Computational Notebook: A Three-Helix Minibinder on a TusA-Related Sulfurtransferase

The surface covered by the binder is a mostly greasy patch on a TusA-related sulfurtransferase from Gammaproteobacteria, where a loop runs into a helix, with charged side chains around its edge. Proteins of this family are known for carrying sulfur on a conserved cysteine. Every structure and every binding effect described here is computed, plausible perhaps, but never measured.

Target sequence: MQRVHKLRDIIRASIDQREAFQNNPVSDLNSPTANLEIDARGLACPMPLLKAKQGLSRLDAGQRLRLLATDPGSERDFKTFVKLSEHTLIAFNKQDDVFEYLLEKGEYTSQ
Starting binder sequence: DRIYERRKEELEEFADYVDDNLNDRDRDEFEDAYERFLDARGDDDASERAWEEAKRLVRDFLLRN

Predicted structure:
Amino acid sequence: MQRVHKLRDIIRASIDQREAFQNNPVSDLNSPTANLEIDARGLACPMPLLKAKQGLSRLDAGQRLRLLATDPGSERDFKTFVKLSEHTLIAFNKQDDVFEYLLEKGEYTSQ
Amino acid sequence: DRIYERRKEELEEFADYVDDNLNDRDRDEFEDAYERFLDARGDDDASERAWEEAKRLVRDFLLRN
Repeated sequence: MQRVHKLRDIIRASIDQREAFQNNPVSDLNSPTANLEIDARGLACPMPLLKAKQGLSRLDAGQRLRLLATDPGSERDFKTFVKLSEHTLIAFNKQDDVFEYLLEKGEYTSQ
Repeated sequence: DRIYERRKEELEEFADYVDDNLNDRDRDEFEDAYERFLDARGDDDASERAWEEAKRLVRDFLLRN
């Protein structure tokens, strides 16, 4: 059974609390899609954030970037970055010491 | 050593960001931190301090810009 990753897929499938957020994403592909993917595994913070900012500069508003990191400090960096910006953290996942961030580029600010 | 060289490569990636994104004052501040890191080669305590300072500085620049 191929799983769903299926279940996990979409981020994990269970019918309970996880399914509540899973109901937001469409589960036919099991994962949100991204317009750009960046592998920042092995890089020390804050370098994954640098890679994400460089990637987002290549995207238009509404497009999405997926980034992989292994430094646990990346979670604080990305959450702070999103809070201070127009971007949105669409999905966050941690498996086997790899952190996955799906960011959606927001509208340009007037600053 | 291998840790020093990896850290040096990471700071050099940020240097590309500096050229395109920071004003002159912030660029000078990064360059000073980078030079302190280079000068600390071979001194483990100095290298660690310079690395931590450079990381803090880079994070602050990325969050501000």

On the target, the loop residues G42, L43, A44, C45 and P46 lead into a helix that offers M47, L49, L50, K51 and K53. Nearby stand R76, D77, T80 and F81. The binder has 65 residues and meets this surface with helices 1 and 3, while helix 2 makes no steady contact. In the starting model, binder residues F14, Y17, L62 and L63 cover the greasy patch. Around them, binder R6 bonds to the backbone of G42, E13 pairs with K51, and R59 pairs with D77.

Each round changes the parent sequence, the best design up to that point. The mutations come first and the outcome later in the paragraph, so a reader can stop and guess.

1. Round 1 combines E10T, R59F and N65Q. In the parent sequence, E10 on helix 1 touches L43 and M47 of the target. R59 on helix 3 rests on P46 and forms a salt bridge with D77, although the like-charged R76 is close. N65, at the end of the chain, makes a backbone hydrogen bond to K53. Predicted binding is reduced, and the parent sequence stays. The binder shifts on the surface: T10 keeps only M47, F59 touches L49, D77 and T80, and the backbone bond of Q65 moves to S110. Phenylalanine has no charge to pair with D77, which may contribute, but the three mutations cannot be separated.

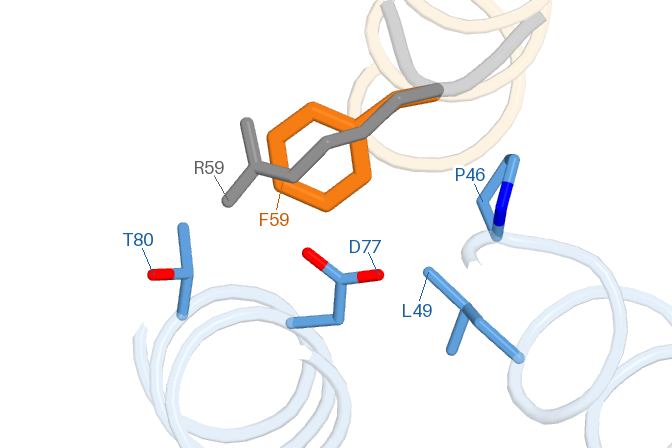
Close-up of R59F, with the old side chain in gray, the new one in orange and target residues P46, L49, D77 and T80 in blue; the old binder is laid onto the new pose. Dashes in these pictures mark polar contacts in a single prediction; the text follows the consensus of the predictions, so the two can differ.

2. Round 2 makes one mutation, E13F. On helix 1, E13 forms a salt bridge with target K51. With phenylalanine here, predicted binding is about unchanged, and the parent sequence is kept. The binder shifts again. F13 now lies against M47, and its neighbor F14 reaches P46 and M47. A likely reading is that the added greasy contact roughly pays for the lost charge pair.

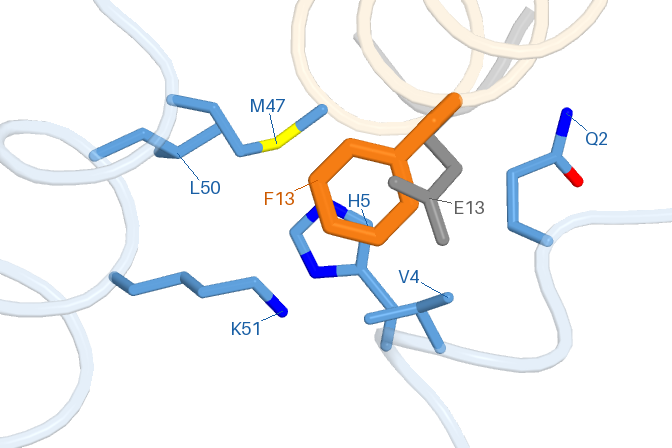
Close-up of E13F, the old binder laid onto the new pose, with target residues Q2, V4, H5, M47, L50 and K51.

3. Round 3 brings F14M, L62I and L63P together. F14 touches L50 of the target. L62, on helix 3, covers P46, L49, L50 and K53 and makes a backbone hydrogen bond to K53. Next to it, L63 meets L49, T80 and F81. The set leaves predicted binding reduced, so the parent sequence does not change. M14 now sits against P46 and M47, and I62 keeps every contact of the old leucine, but P63 loses F81. Proline fits poorly within a helix, so L63P is a reasonable suspect, though nothing here isolates it.

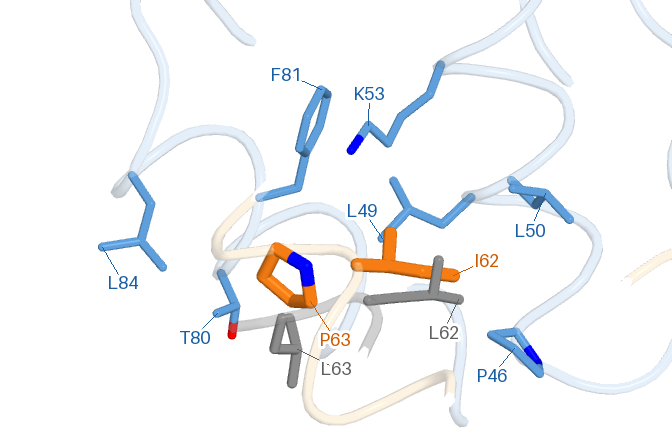
Close-up of L62I and L63P, the old binder laid onto the new pose, with target residues P46, L49, L50, K53, T80, F81 and L84.

4. Round 4 repeats F14M and adds Y34R and K55R. F14 still starts from its contact with L50, and K55 on helix 3 lies against P46. Y34, on helix 2, has no steady contact with the target. This time predicted binding is improved, and the triple mutant becomes the parent sequence. M14 again meets P46 and M47, E13 gains M47, and R55 keeps P46 while its side chain adds a hydrogen bond to the backbone of C45. Arginine has more hydrogen-bonding groups than lysine, which may help at this loop. R34 still touches nothing on the target, and the share of each mutation is unknown.

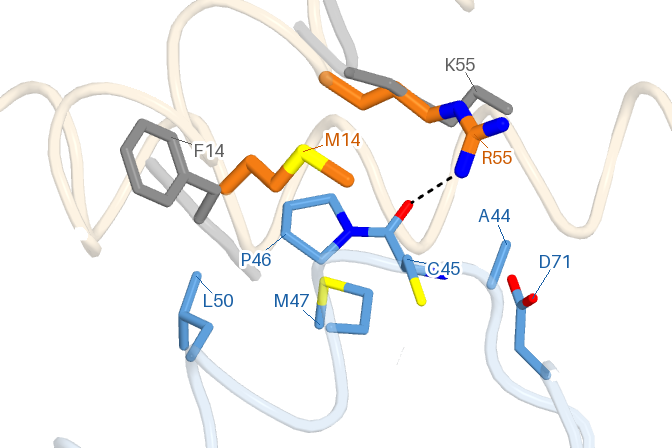
Close-up of K55R and F14M, with target residues A44, C45, P46, M47, L50 and D71.

5. Round 5 tests R7M on helix 1. In the parent sequence, R7 has no steady contact with the target. Predicted binding is reduced, and the mutation is dropped. The binder shifts, bringing M7 against target I11, while binder R2 reaches I15 and binder I3 reaches R8 and I11. New contacts therefore do not guarantee a better prediction. Swapping a charged side chain for a greasy one may favor this altered placement.

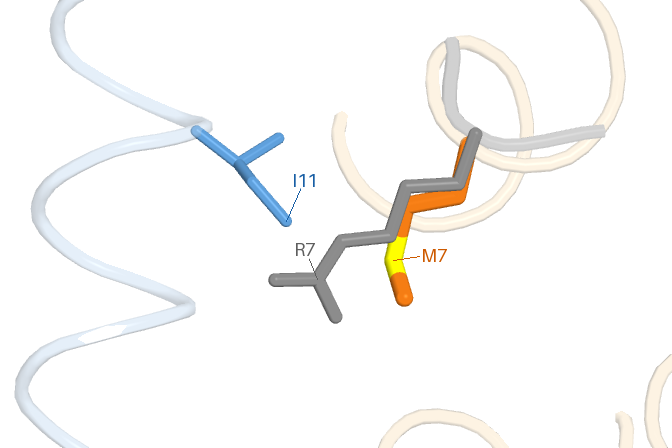
Close-up of R7M, the old binder laid onto the new pose, with target residue I11.

6. Round 6 joins E5R, Y17W and E53D. Y17, on helix 1, touches L50. E5 on helix 1 and E53 on helix 3 have no steady target contact. The outcome is improved predicted binding, and all three mutations enter the parent sequence. W17 still lies on L50, and positions 5 and 53 remain without contacts. Tryptophan is larger than tyrosine and also aromatic, so it may cover L50 more fully, but the other two mutations could matter as well.

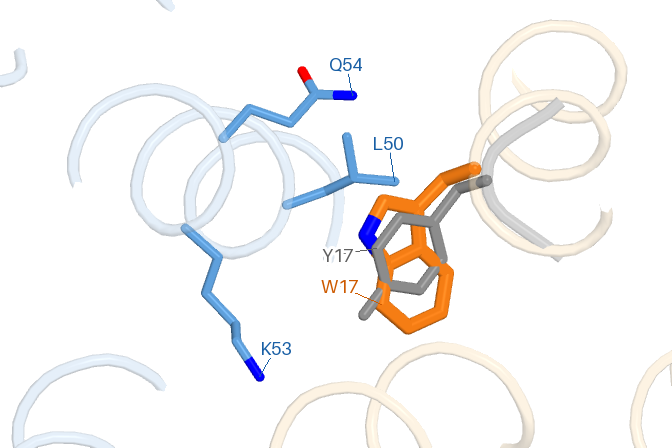
Close-up of Y17W, with target residues L50, K53 and Q54.

7. Round 7 is R6M alone. R6 sits near the start of helix 1, and in the current parent sequence it has only a marginal contact with G42 of the target. Predicted binding is much reduced, and R6 is retained. M6 has no steady contact at all. Methionine lacks the charge and the hydrogen-bonding groups of arginine, which may matter beside this loop, yet so slight a contact does not fully explain so large a drop.

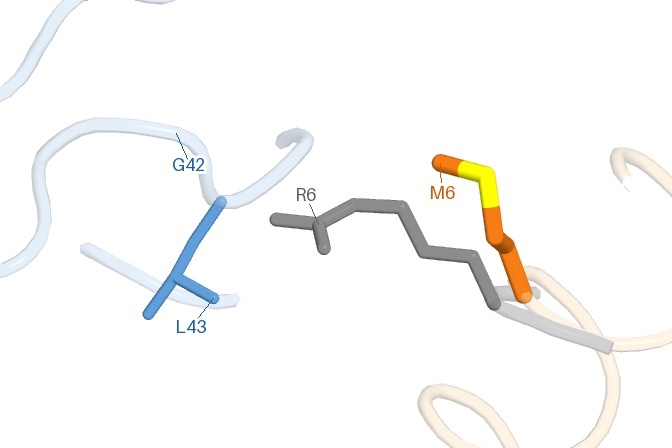
Close-up of R6M, with target residues G42 and L43.

8. Round 8 places a larger side chain on helix 2 with A33L. A33 has no steady contact with the target. Even so, predicted binding is reduced, and the parent sequence stands. L33 does not reach the target either, so the contacts give no explanation. One possibility is that the extra bulk disturbs the binder's own packing.

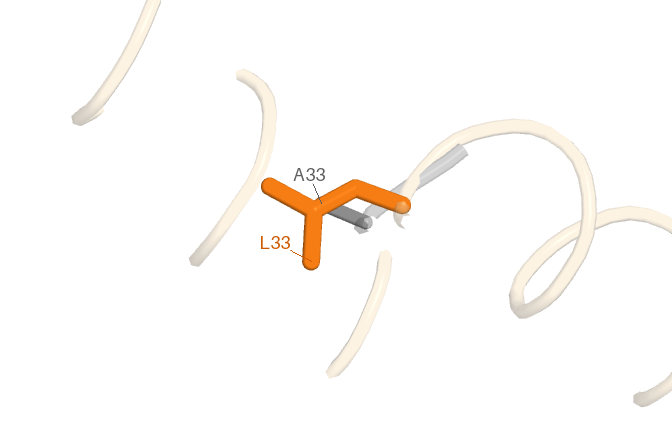
Close-up of A33L, with no target residue near enough to be drawn.

9. Round 9 reverses a charge with D45R, at the helix 3 end of the binder's second turn. D45 does not touch the target. Predicted binding is essentially unchanged, and the parent sequence is carried on as it was. R45 makes no steady contact, which fits a position far enough from the interface for its charge to matter little.

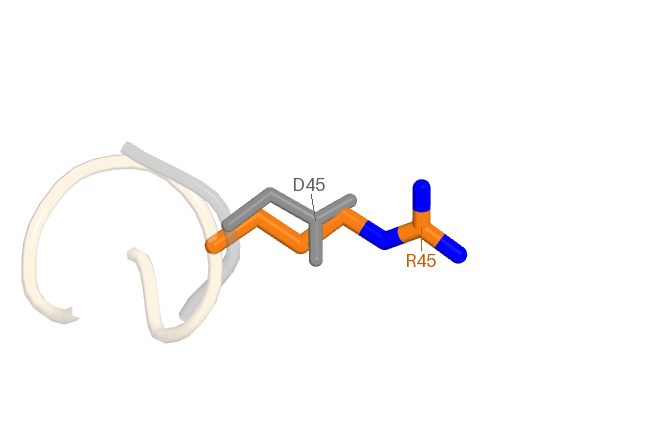
Close-up of D45R, with no target residue near enough to be drawn.

10. Round 10 changes three positions on helix 1: Y4F, R6A and D20E. Only R6 comes near the target, with its marginal contact at G42. The result is much reduced predicted binding, and none of the three is kept. A6 loses the touch on G42, while F4 and E20 remain without contacts. R6M alone also gave a large drop, so the loss of arginine is a likely contributor, but the parts played by Y4F and D20E stay open.

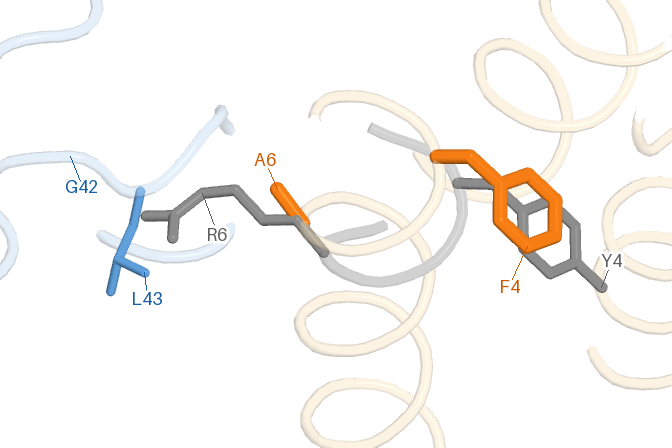
Close-up of R6A and Y4F, with target residues G42 and L43.

11. Round 11 carries F30M on helix 2. F30 has no steady contact with the target. Predicted binding is improved, and F30M joins the parent sequence. M30 does not touch the target either, but M14 on helix 1 now reaches L50 as well as P46 and M47. The smaller, more flexible side chain may let the binder pack slightly differently, though this remains a guess.

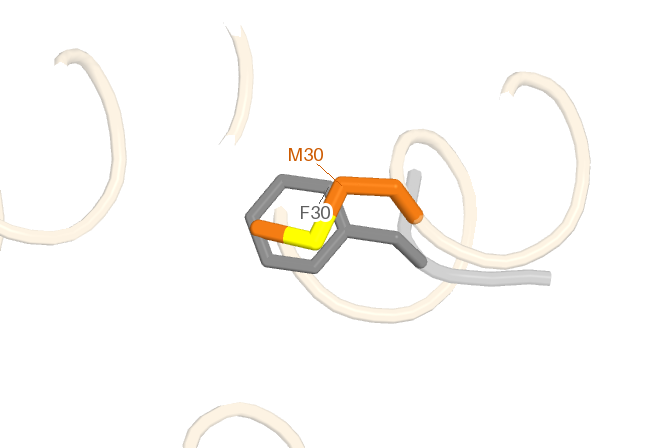
Close-up of F30M, with no target residue near enough to be drawn.

12. Round 12 swaps one greasy side chain for another with L63I. L63 touches L49, T80 and F81. Predicted binding is about unchanged, and leucine stays in the parent sequence. I63 meets the same three target residues. The two side chains have the same size and are equally uncharged, which probably explains the even result.

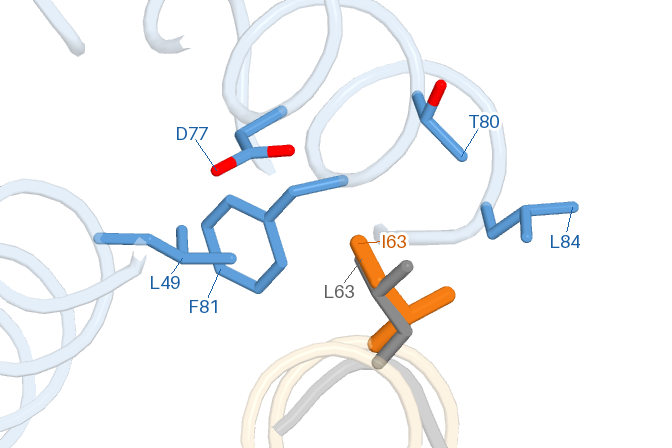
Close-up of L63I, with target residues L49, D77, T80, F81 and L84.

13. Round 13 combines M14T, L62E and L63M. M14 covers P46, M47 and L50. L62 spans P46, L49, L50 and K53 and keeps its backbone hydrogen bond to K53, and L63 meets L49, T80 and F81. Predicted binding is much reduced, leaving the parent sequence in place. The model no longer settles on a trustworthy placement, so no new contacts can be read. Putting a charged glutamate where L62 faced a greasy surface is a likely cause, but M14T and L63M came with it.

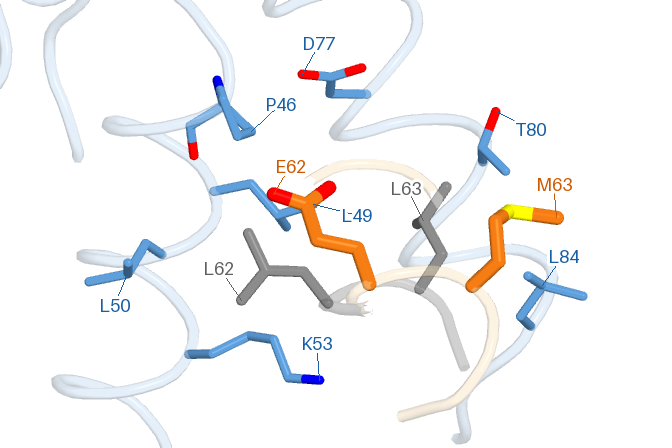
Close-up of L62E and L63M, the variant laid onto the earlier design's pose, with target residues P46, L49, L50, K53, D77, T80 and L84.

14. Round 14 is E10P, in the middle of helix 1. E10 touches L43 and M47, and in the current parent sequence its side chain also makes a hydrogen bond to the backbone of A44. Predicted binding is much reduced, and E10 remains. P10 keeps only M47. Proline cannot make that side-chain bond and tends to disrupt a helix, and either effect could contribute.

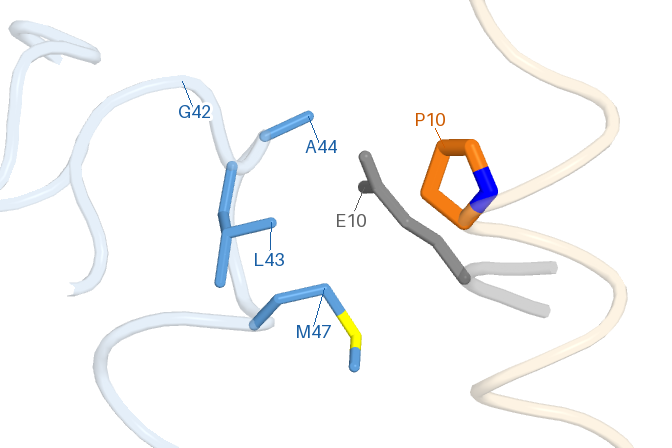
Close-up of E10P, with target residues G42, L43, A44 and M47.

15. Round 15 sets E10I, M14Y and W51L side by side. E10 makes the contacts just described, M14 covers P46, M47 and L50, and W51 on helix 3 lies against A44. Again predicted binding is much reduced, and the parent sequence is unaltered. I10 touches only A44, and L51 touches nothing. Y14 bonds to the backbone of C45 and meets C45, P46 and M47, but loses L50. Elsewhere, R6 bonds to the backbone of G42 and R55 touches C45, while E13 loses its salt bridge. The new polar contacts evidently do not make up for what is lost, and no single mutation can be blamed.

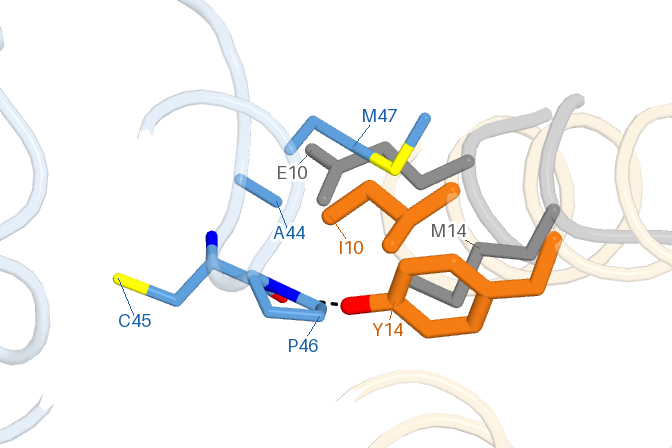
Close-up of M14Y and E10I, the old binder laid onto the new pose, with target residues A44, C45, P46 and M47.

16. Round 16 alters three charged residues with E13R, R55S and R59E. E13 touches M47 and pairs with K51. R55 lies on P46 and bonds to the backbone of C45. R59 touches P46 and D77 and pairs with D77, with R76 close by. Predicted binding is much reduced, and all three mutations are dropped. No reliable placement emerges, so the new contacts are unknown. R59E would bring a negative charge toward the negative D77, and E13R a positive one toward K51; both are plausible problems, not separated here.

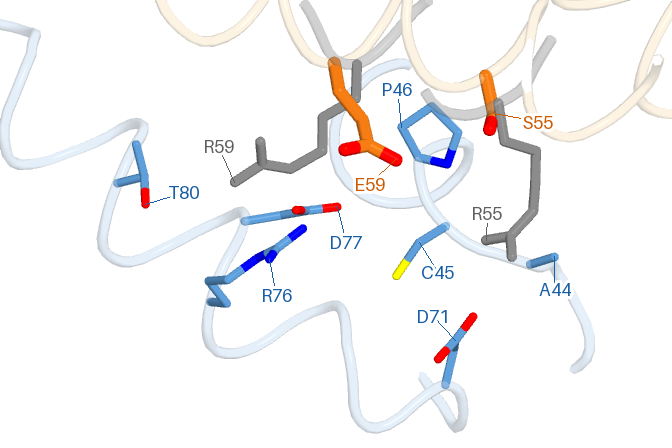
Close-up of R59E and R55S, the variant laid onto the earlier design's pose, with target residues A44, C45, P46, D71, R76, D77 and T80.

17. Round 17 returns to position 13 with E13T. In the parent sequence, E13 touches M47 and forms its salt bridge with K51. Predicted binding is about unchanged, and the glutamate stays. T13 keeps M47 but gives up the charge pair. As with E13F, the salt bridge appears to add little to the prediction.

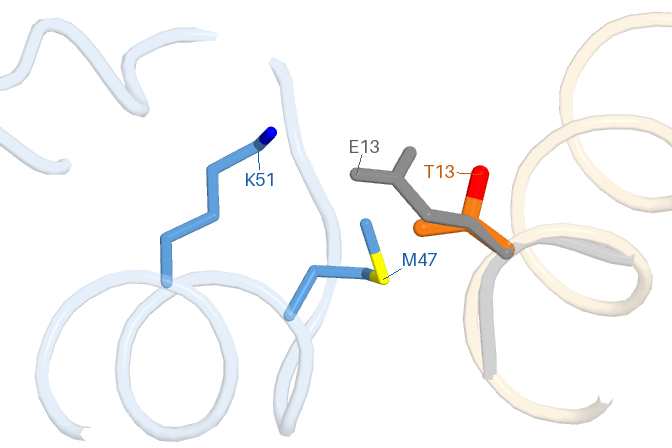
Close-up of E13T, with target residues M47 and K51.

The best design is therefore the one reached in round 11. It differs from the start by E5R, F14M, Y17W, F30M, Y34R, E53D and K55R, and its predicted binding is far better than that of the starting sequence.

Best binder sequence: DRIYRRRKEELEEMADWVDDNLNDRDRDEMEDARERFLDARGDDDASERAWEDARRLVRDFLLRN

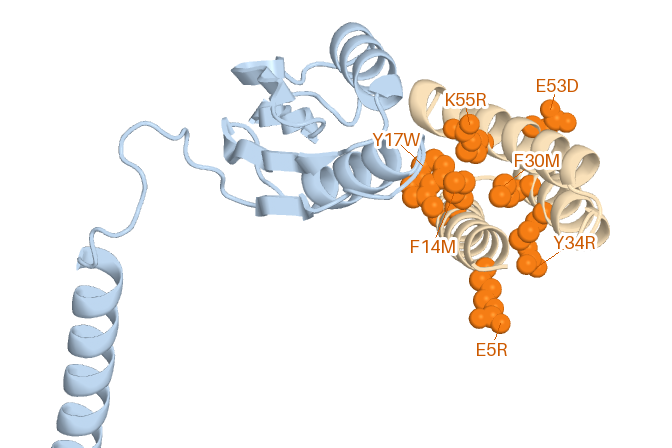
The whole final complex, with the target in pale blue, the binder in pale orange and the side chains that differ from the start as orange spheres.

What this target wants from a binder, as far as the predictions show, is a greasy center with well-placed polar groups around it. The target's P46, M47, L49 and L50 form that center. Binder positions 14, 17, 62 and 63 cover it, and the predictions favor uncharged, greasy side chains there: methionine at 14, tryptophan at 17, leucine at 62, and leucine or isoleucine at 63. A charge at 62 appears only in a set that fares badly, so the warning against it is likely but not isolated.

Around the loop from G42 to C45, the predictions favor side chains that can hydrogen-bond. Arginine at 6 is the clearest case, since replacing it alone is costly. Glutamate at 10 also looks important, and proline there is costly by itself. Arginine at 55 arrives with an improvement and bonds to the backbone of C45. Arginine at 59 suits D77, and both sets that replace it fare worse, though other mutations came along each time. Position 13 is more forgiving, as phenylalanine and threonine both do about as well as glutamate.

Positions away from the target still deserve care. R7M and A33L each reduce predicted binding, F30M improves it, and D45R hardly matters. The predictions favor keeping the greasy center covered, keeping the polar groups that reach the loop, avoiding proline within the contacting helices, and testing mutations singly whenever the cause matters.